# Nanobody design against a bacterial plasmid stabilization system protein

Our target, a bacterial plasmid stabilization system protein: MSVATLSPRARNDLLAAIRWITKDNPAAARALREAVAATAGRIGVHPEIGMIRPDLADPPYRFVALTGFPYVIVYNSQRVPPRILRILHGAQDIPEVLREP

Our starting nanobody: EVQLVESGGGLVQAGGFLRLSCELRGSTSSPYIVAWFRQAPGKEREFVAGMFIKYPNAEFVKGRFTISRDNAKSTVYLQMSSLKPEDTAIYFCARLPLGRNVEDPTKYEYWGRGTQVTVSS

Co-folded model of the target and the binder:
């Protein structure tokens, strides 16, 4: 049983999200890390749990909302193990963000 | 079926207060954004404020107005204060799936019918 891996870019996204959320709730950092870890575990077991969103990106990219936080995990479901590519705020224009180098 | 029903509009004096309501019918368990837009005569729809649904207090506030939610009533509120005649418009609530530009009205999937706010001098 594999856990989905975080790309370097996704790790940096997580650090930025922690910084943002900690501004208003310093205790939230552990909860955010635990939510991401739990979600990576779920993706590893069930790579198909995320939604296909053609309006955001073409397959094999899938999207799962992070429980308890306003973030969306973007991952490649066809990698073995699946690979988390980005952790983005759900109010961002994700297609535009994904086009950036 | 998703349906958004606005209420609370009306006539108010400049400097006054008004709270608009958006009742969310046909909600799903999936997260989404609810936002308020306004449209004055001859102008395009303009983003006012937005909020994540299913993540309480994950707020996005722009301008002078505050958005809030009552989960027990499936209702999102726009609290308007210090109103000016320039705030006169039809106010709409709308629903957006996550990951799109919240300020872009062309990305919203569901719209209410609107409620008129008129601010007198």
């Amino acid at each position: 049983m594999s856990v989905a891996t975080l790309s370097p870019r996704a790790r940096n996204d997580l650090l930025a999200a922690i910084r943002w959320i900690t501004k208003d709730n310093p205790a939230a950092a552990r909860a955010l890390r635990e939510a991401v870890a739990a979600t990576a575990g779920r993706i590893g077991v069930h790579p198909e749990i995320g939604m296909i969103r053609p309006d955001l990106a073409d397959p094999p990219y899938r999207f799962v909302a992070l429980t308890g936080f306003p973030y969306v995990i973007v991952y490649n479901s066809q990698r073995v193990p699946p690979r988390i590519l980005r952790i983005l705020h759900g109010a961002q224009d994700i297609p535009e963000v994904l086009r950036e180098p | 079926e998703v349906q958004l029903v606005e209420s609370g509009g009306g006539l108010v004096q400049a400097g006054g207060f008004l709270r608009l309501s958006c009742e969310l019918r046909g909600s799903t368990s999936s997260p989404y954004i609810v936002a308020w837009f306004r449209q004055a005569p001859g102008k395009e729809r303009e983003f006012v404020a937005g909020m994540f649904i299913k993540y309480p207090n994950a707020e996005f506030v722009k301008g002078r107005f505050t958005i809030s939610r009552d989960n027990a009533k499936s209702t999102v509120y726009l609290q308007m204060s210090s109103l000016k005649p320039e705030d006169t418009a039809i106010y709409f609530c709308a629903r957006l799936p996550l990951g799109r530009n919240v300020e872009d009205p062309t990305k919203y999937e569901y719209w209410g019918r609107g409620t008129q706010v008129t601010v007198s001098s």

The site combines strand residues of the target, including Phe63, Ala65 and Val72, with loops around Arg53, Phe69 and Gly90 and a helical stretch at Ile94 and Pro95. The nanobody meets it with all three binding loops, CDR1, CDR2 and CDR3. Numbering runs sequentially along each chain and follows no antibody scheme.

Nothing here is measured: every structure and every binding effect is a computational prediction. A script chooses the swaps, and each design is compared with the parent sequence, the best one up to that point.

1. We begin in the binder's CDR3, with leucine 98 to glutamine and arginine 100 to tryptophan. This design is predicted to bind far worse. In the parent, Leu98 rests against the target's Val72 and hydrogen-bonds through its backbone to Arg53, while Arg100 forms a salt bridge with the target's Asp55 and touches Leu56 and Pro95. The variant has no reliable placement. Putting an amide on a greasy surface could be costly, and so could removing the charge.

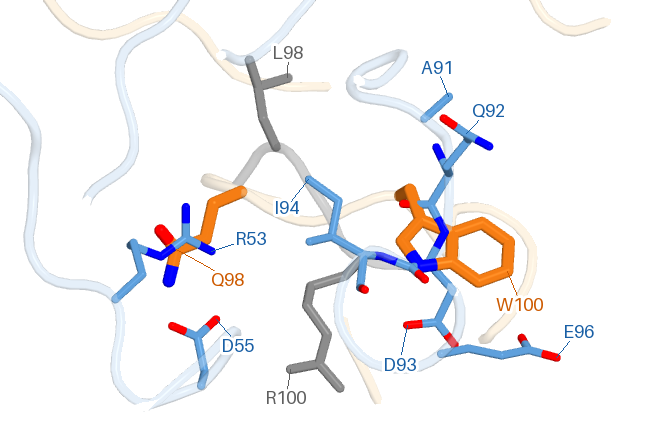
Leucine 98 to glutamine and arginine 100 to tryptophan, overlaid on the parent's pose near target Arg53 and Asp55, with old side chains gray, new ones orange and target residues blue. In every panel, a dashed line is a polar contact in that particular model; the discussion ignores those that don't recur across predictions.

2. Next, also in CDR3, come glycine 99 to proline and asparagine 101 to lysine. Predicted binding is much worse. The parent's Gly99 makes backbone-to-backbone hydrogen bonds with the target's Gly90 and Ile94, and Asn101 lies against the target's Asp93. Proline has no backbone NH to donate and restricts the loop's shape, which may explain why no convincing complex forms, though the lysine could contribute.

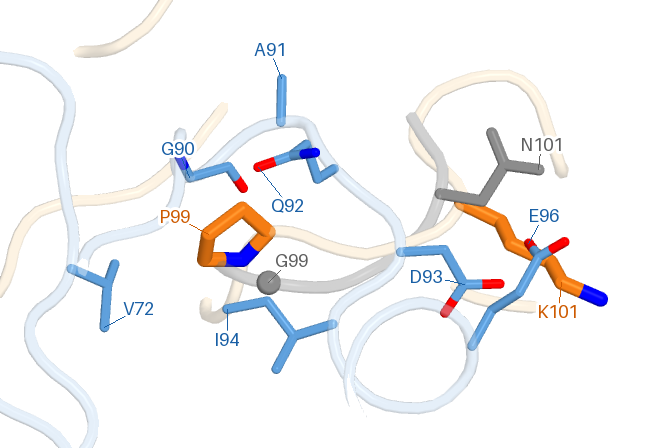
Glycine 99 to proline and asparagine 101 to lysine, overlaid on the parent's pose by target Gly90, Asp93 and Ile94.

3. Now take leucine 98 to tryptophan with valine 102 to glutamate. The pair is predicted to bind far worse, and its position on the target is uncertain. Tryptophan may be too bulky for the space Leu98 occupies beside the target's Val72. Alternatively, a charge may be unwelcome where Val102, further along CDR3, touches the target's nonpolar Ala91.

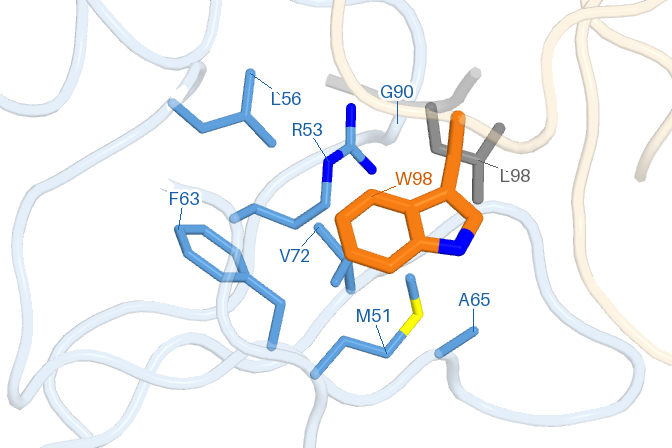
Leucine 98 to tryptophan, with target Met51, Leu56, Phe63 and Val72.

4. With leucine 98 to isoleucine and glycine 99 to glutamate, the nanobody is expected to bind much worse. No dependable pose emerges. Isoleucine remains hydrophobic but branches nearer the backbone, perhaps awkwardly for the target's Val72. Glutamate adds bulk and charge where Gly99 lets the two backbones meet.

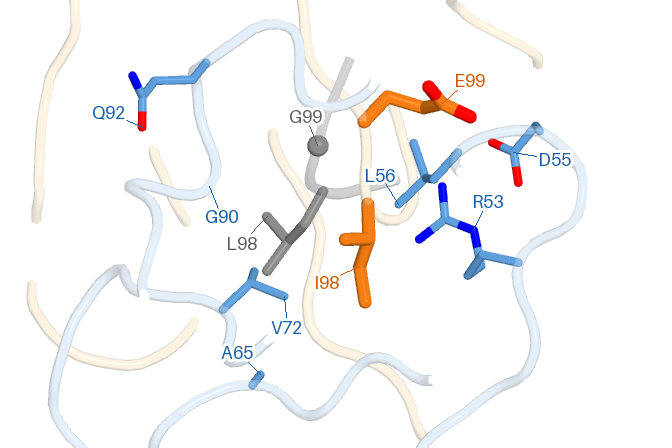
Leucine 98 to isoleucine and glycine 99 to glutamate, overlaid on the parent's pose near target Val72 and Gly90.

5. Here we have arginine 100 to tyrosine and valine 102 to histidine. The design is predicted to bind about as well as the parent, which stays in place. Tyr100 trades the salt bridge for a hydrogen bond to the target's Asp55, still touches Leu56, and adds a backbone bond with Gln92. His102 keeps the contact with the target's Ala91 and hydrogen-bonds to its backbone. Elsewhere, the binder's Tyr55 reaches target Ala65 and its Phe60 reaches Ala91, while Asn101 leaves Asp93. Gains and losses seem to balance, so a positive charge at position 100 appears dispensable in this pairing.

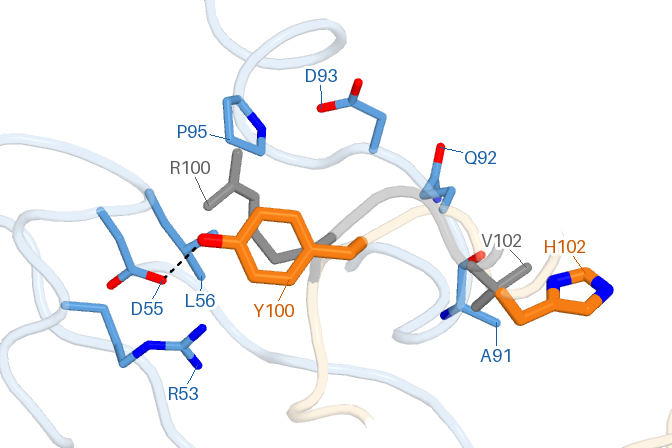
Arginine 100 to tyrosine and valine 102 to histidine, with target Asp55, Ala91 and Gln92.

6. Consider asparagine 57 to leucine in CDR2, with leucine 98 to phenylalanine. This one is predicted to bind better, and both swaps carry forward. Asn57 has no consistent partner, whereas Leu57 settles against the target's Ala91. Phe98 preserves the Val72 contact and the backbone bond to Arg53, and extends to the target's Met51, Leu56, Phe63, Gly90 and Ile94. The ring seems to fill a hydrophobic pocket that leucine only partly occupies, although Leu57 may share the credit.

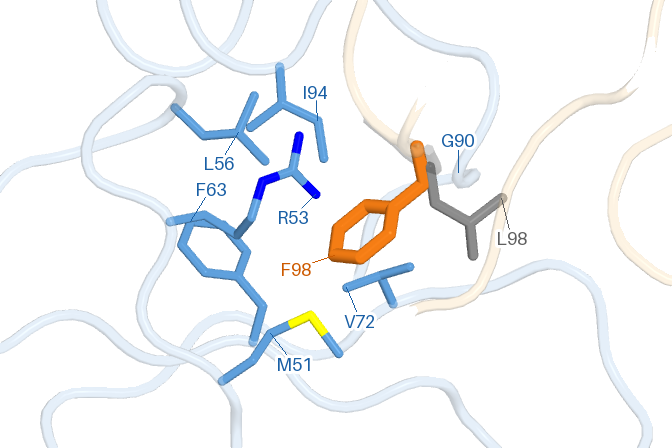
Leucine 98 to phenylalanine, among target Met51, Leu56, Phe63, Val72 and Ile94.

7. From that parent we try leucine 57 to glycine and glycine 99 to leucine. Binding is predicted to be far worse, with no trustworthy arrangement of the chains. Position 57 gives up the side chain that reaches the target's Ala91, and position 99 gains one that may obstruct its close approach to the target's Gly90 and Ile94.

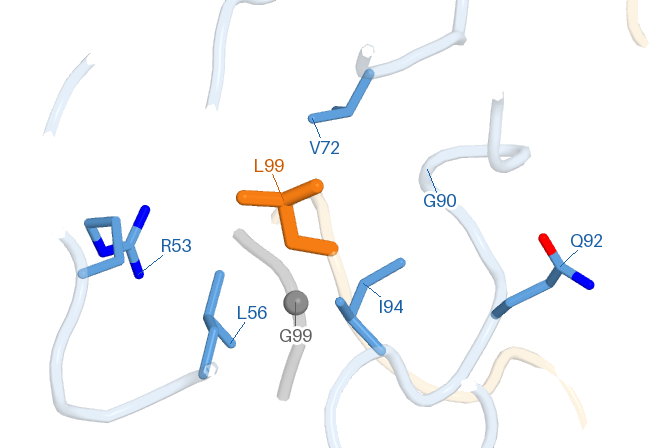
Glycine 99 to leucine, beside target Gly90 and Ile94.

8. Phenylalanine 98 to tryptophan, together with valine 102 to glutamate, gives a design predicted to bind much worse. Phe98's pocket contacts and Val102's contact with the target's Ala91 give way to an unresolved pose. These are the same replacements as in design 3, so we still cannot separate an oversized ring from a misplaced charge.

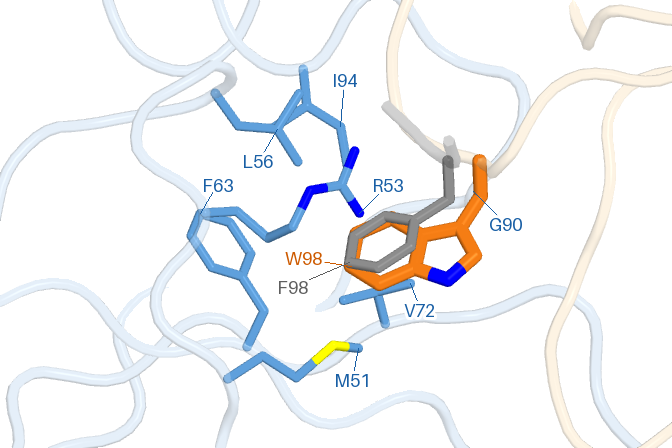
Phenylalanine 98 to tryptophan, with target Met51, Phe63, Val72 and Ile94.

9. We pair isoleucine 33 to valine, in CDR1, with glycine 99 to lysine. Again the prediction is for far worse binding, and the placement is unreliable. Ile33 only grazes the target's Gly90 and Ala91, so trimming it looks mild. The likelier trouble is a long, charged side chain where Gly99 bonds to the target's backbone.

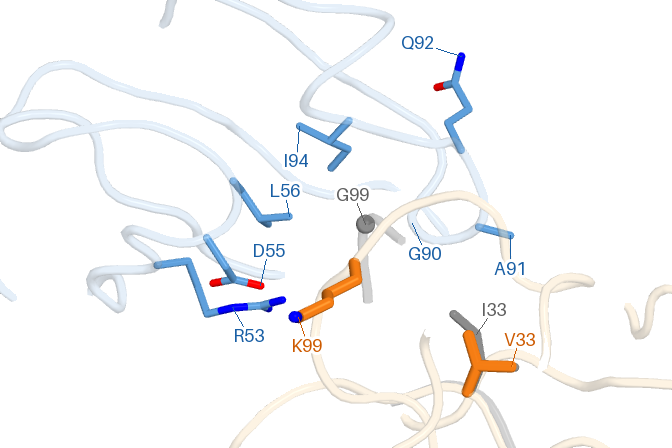
Isoleucine 33 to valine and glycine 99 to lysine, overlaid on the parent's pose near target Gly90, Ala91 and Ile94.

10. Turn to serine 30 to arginine in CDR1 and proline 97 to threonine in CDR3. The result is predicted to bind far worse, without a credible pose. Ser30 sits against the target's Met51, and Pro97 just brushes its Arg53. Such light contacts hardly explain the drop. Perhaps arginine is repelled by the target's Arg53, or proline helps hold the neighboring Phe98 in position.

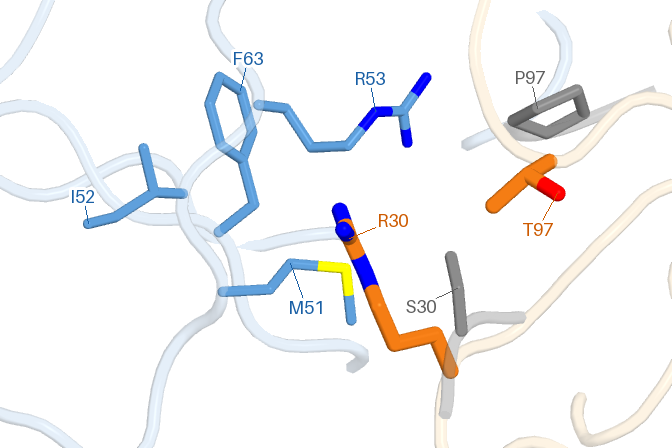
Serine 30 to arginine and proline 97 to threonine, overlaid on the parent's pose by target Met51 and Arg53.

11. Then there is lysine 54 to glycine in CDR2, with valine 102 to proline. Predicted binding is better, and this becomes the parent sequence. Neither residue at position 54 holds a lasting contact, and Pro102 meets the target's Ala91 as valine does. The visible difference is at the binder's Arg100, whose salt bridge moves from target Asp55 to Asp93 as it gains a backbone bond with Gln92. Proline may stiffen CDR3 in a useful shape, but the glycine's share is unknown.

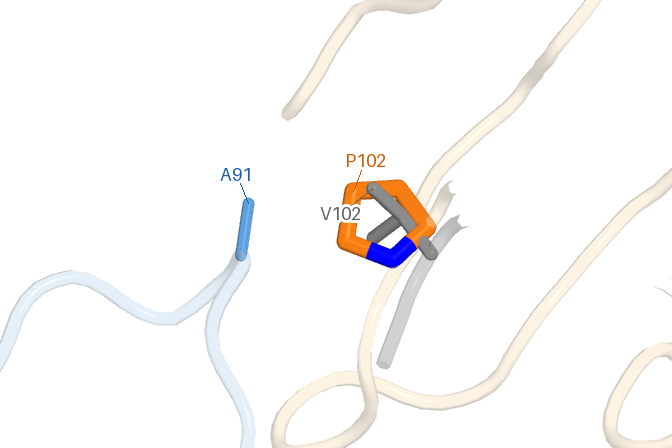
Valine 102 to proline, next to target Ala91.

12. Our next design carries isoleucine 33 to lysine and glycine 99 to glutamate. It is expected to bind much worse, and the chains find no well-defined fit. In this parent, Ile33 rests on the target's Ala91 and Gly99 still bonds with its Gly90 and Ile94. Both swaps bring charges to closely fitted spots, where shedding water is probably expensive.

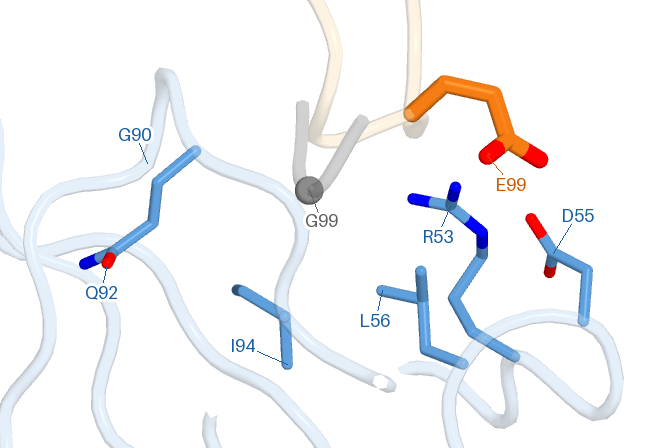
Glycine 99 to glutamate, overlaid on the parent's pose near target Gly90 and Ile94.

13. For isoleucine 53 to proline in CDR2, plus phenylalanine 98 to leucine, predicted binding is far worse. This time we have a pose to inspect. Leu98 retains the target's Val72 and Arg53 but loses the rest of the pocket, and Pro53 loses isoleucine's faint contact with target Phe69. The binder's Pro31 and Leu57 leave target Met51 and Ala91, and its Tyr55 loses a hydrogen bond to Gly68, although its Phe52 picks up His89. That supports the value of Phe98, but proline may also distort CDR2.

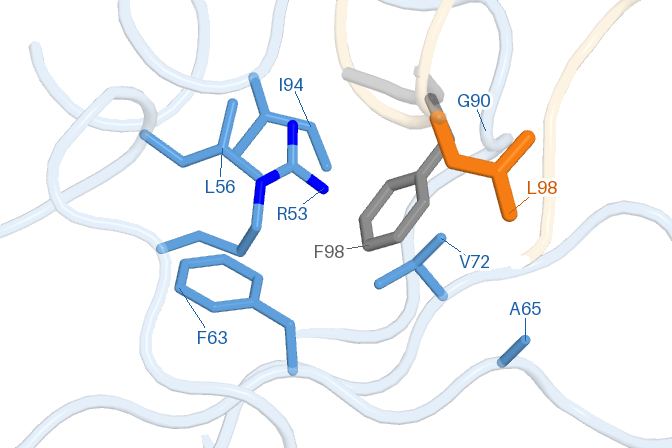
Phenylalanine 98 to leucine, with target Leu56, Phe63, Val72 and Ile94.

14. Now we combine tyrosine 55 to lysine, in CDR2, with glycine 99 to threonine. The combination is predicted to bind much worse and cannot be placed with confidence. Tyr55 lies along the target's Gly68, Phe69 and Pro70, hydrogen-bonding to the Gly68 backbone. Lysine lacks that flat surface, and even threonine may crowd position 99.

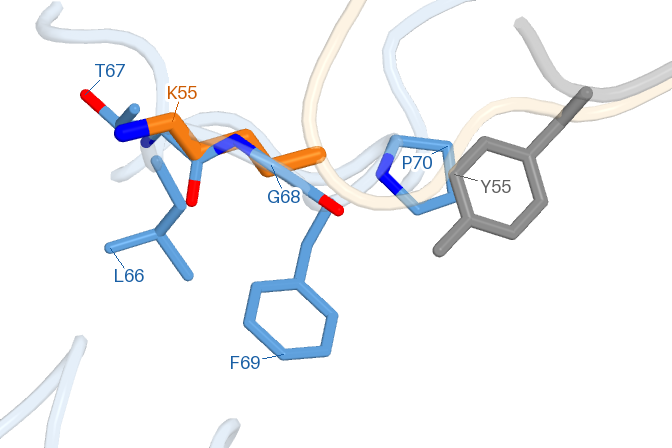
Tyrosine 55 to lysine, overlaid on the parent's pose by target Gly68, Phe69 and Pro70.

15. Take phenylalanine 52 to serine, in CDR2, and arginine 100 to leucine. Far worse binding is predicted, with no settled pose. Phe52 covers the target's Pro70 and Gly90, which little serine probably cannot do. Arg100 touches the target's Pro95, pairs with Asp93, and bonds to the backbones of Asp55 and Gln92. Leucine's side chain, unlike arginine's or tyrosine's, offers no polar interaction.

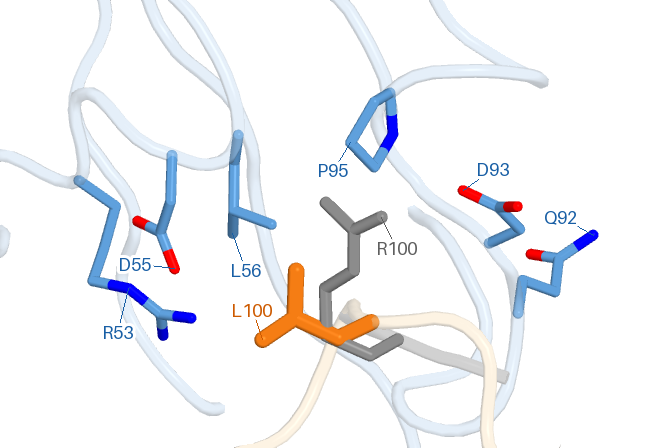
Arginine 100 to leucine, with target Asp55, Gln92, Asp93 and Pro95.

16. With tyrosine 55 to leucine and glycine 99 to methionine, the design is predicted to bind far worse. Its placement is again doubtful. Leucine gives up the ring and hydroxyl that Tyr55 offers the target's Gly68 to Pro70 loop. Methionine is flexible and uncharged, yet it may still be too large where Gly99 meets the target's backbone.

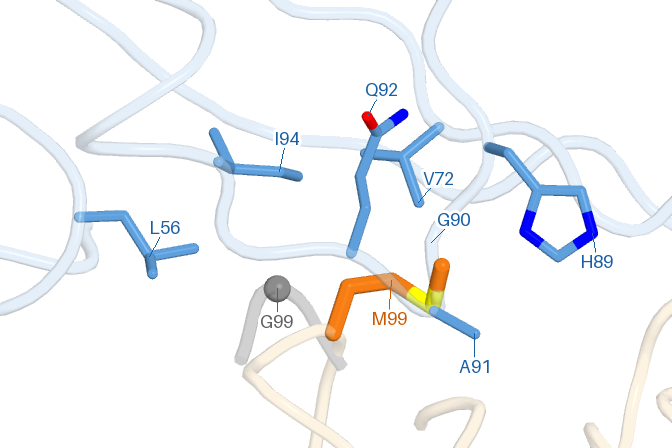
Glycine 99 to methionine, overlaid on the parent's pose near target Gly90 and Ile94.

17. Here the swaps are serine 29 to phenylalanine in CDR1 and isoleucine 53 to glycine. The design is predicted to bind better, and we keep both. Position 29 has no persistent target contact before or after. Where Ile53 only skims the target's Phe69, Gly53 forms a backbone-to-backbone hydrogen bond with it, while the binder's Tyr55 loses its bond to target Gly68. Glycine plausibly lets CDR2 draw closer, though an indirect effect of Phe29 remains possible.

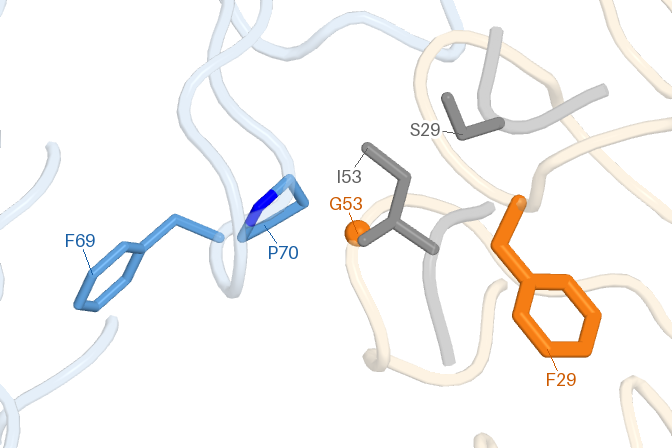
Isoleucine 53 to glycine and serine 29 to phenylalanine, with target Phe69 and Pro70.

Design 17 is the best overall, carrying Phe29, Gly53, Gly54, Leu57, Phe98 and Pro102. Its modelled interface is confident, and it is predicted to bind far better than the starting nanobody.

Its sequence: EVQLVESGGGLVQAGGFLRLSCELRGSTFSPYIVAWFRQAPGKEREFVAGMFGGYPLAEFVKGRFTISRDNAKSTVYLQMSSLKPEDTAIYFCARLPFGRNPEDPTKYEYWGRGTQVTVSS

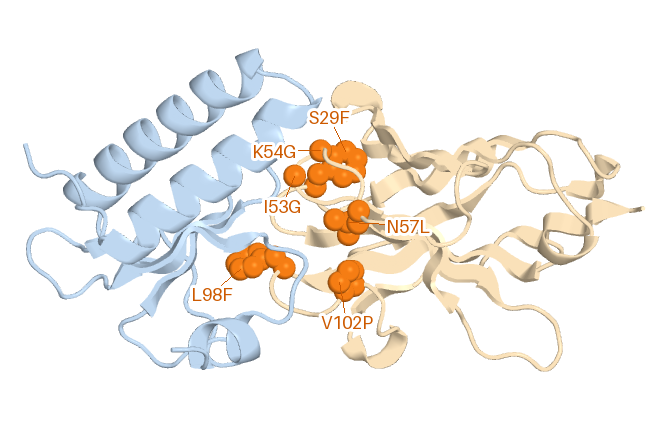
The final complex, with the target pale blue, the binder pale orange and side chains that differ from the start as orange spheres.

So what does this target want? Since the swaps come in pairs, individual preferences are inferences. In the binder's CDR3, the predictions favor phenylalanine at 98, filling the pocket lined by the target's Met51, Leu56, Phe63, Val72 and Ile94. They favor glycine at 99, bonded to the target's Gly90 and Ile94: every design that replaces it is predicted to bind far worse. Position 100 suits a long polar side chain near the target's Asp55 and Asp93, with arginine retained and tyrosine tolerated in one pairing.

In the binder's CDR2, they favor aromatic rings at 52 and 55 against the target's Pro70, and glycine at 53 for a backbone bond to its Phe69. Around the target's Ala91, they favor the binder's nonpolar Ile33, Leu57 and Pro102.

The predictions argue against any side chain at binder position 99, shrinking Phe98 or enlarging it to tryptophan, stripping the CDR2 rings, and placing charges against the target's Ala91.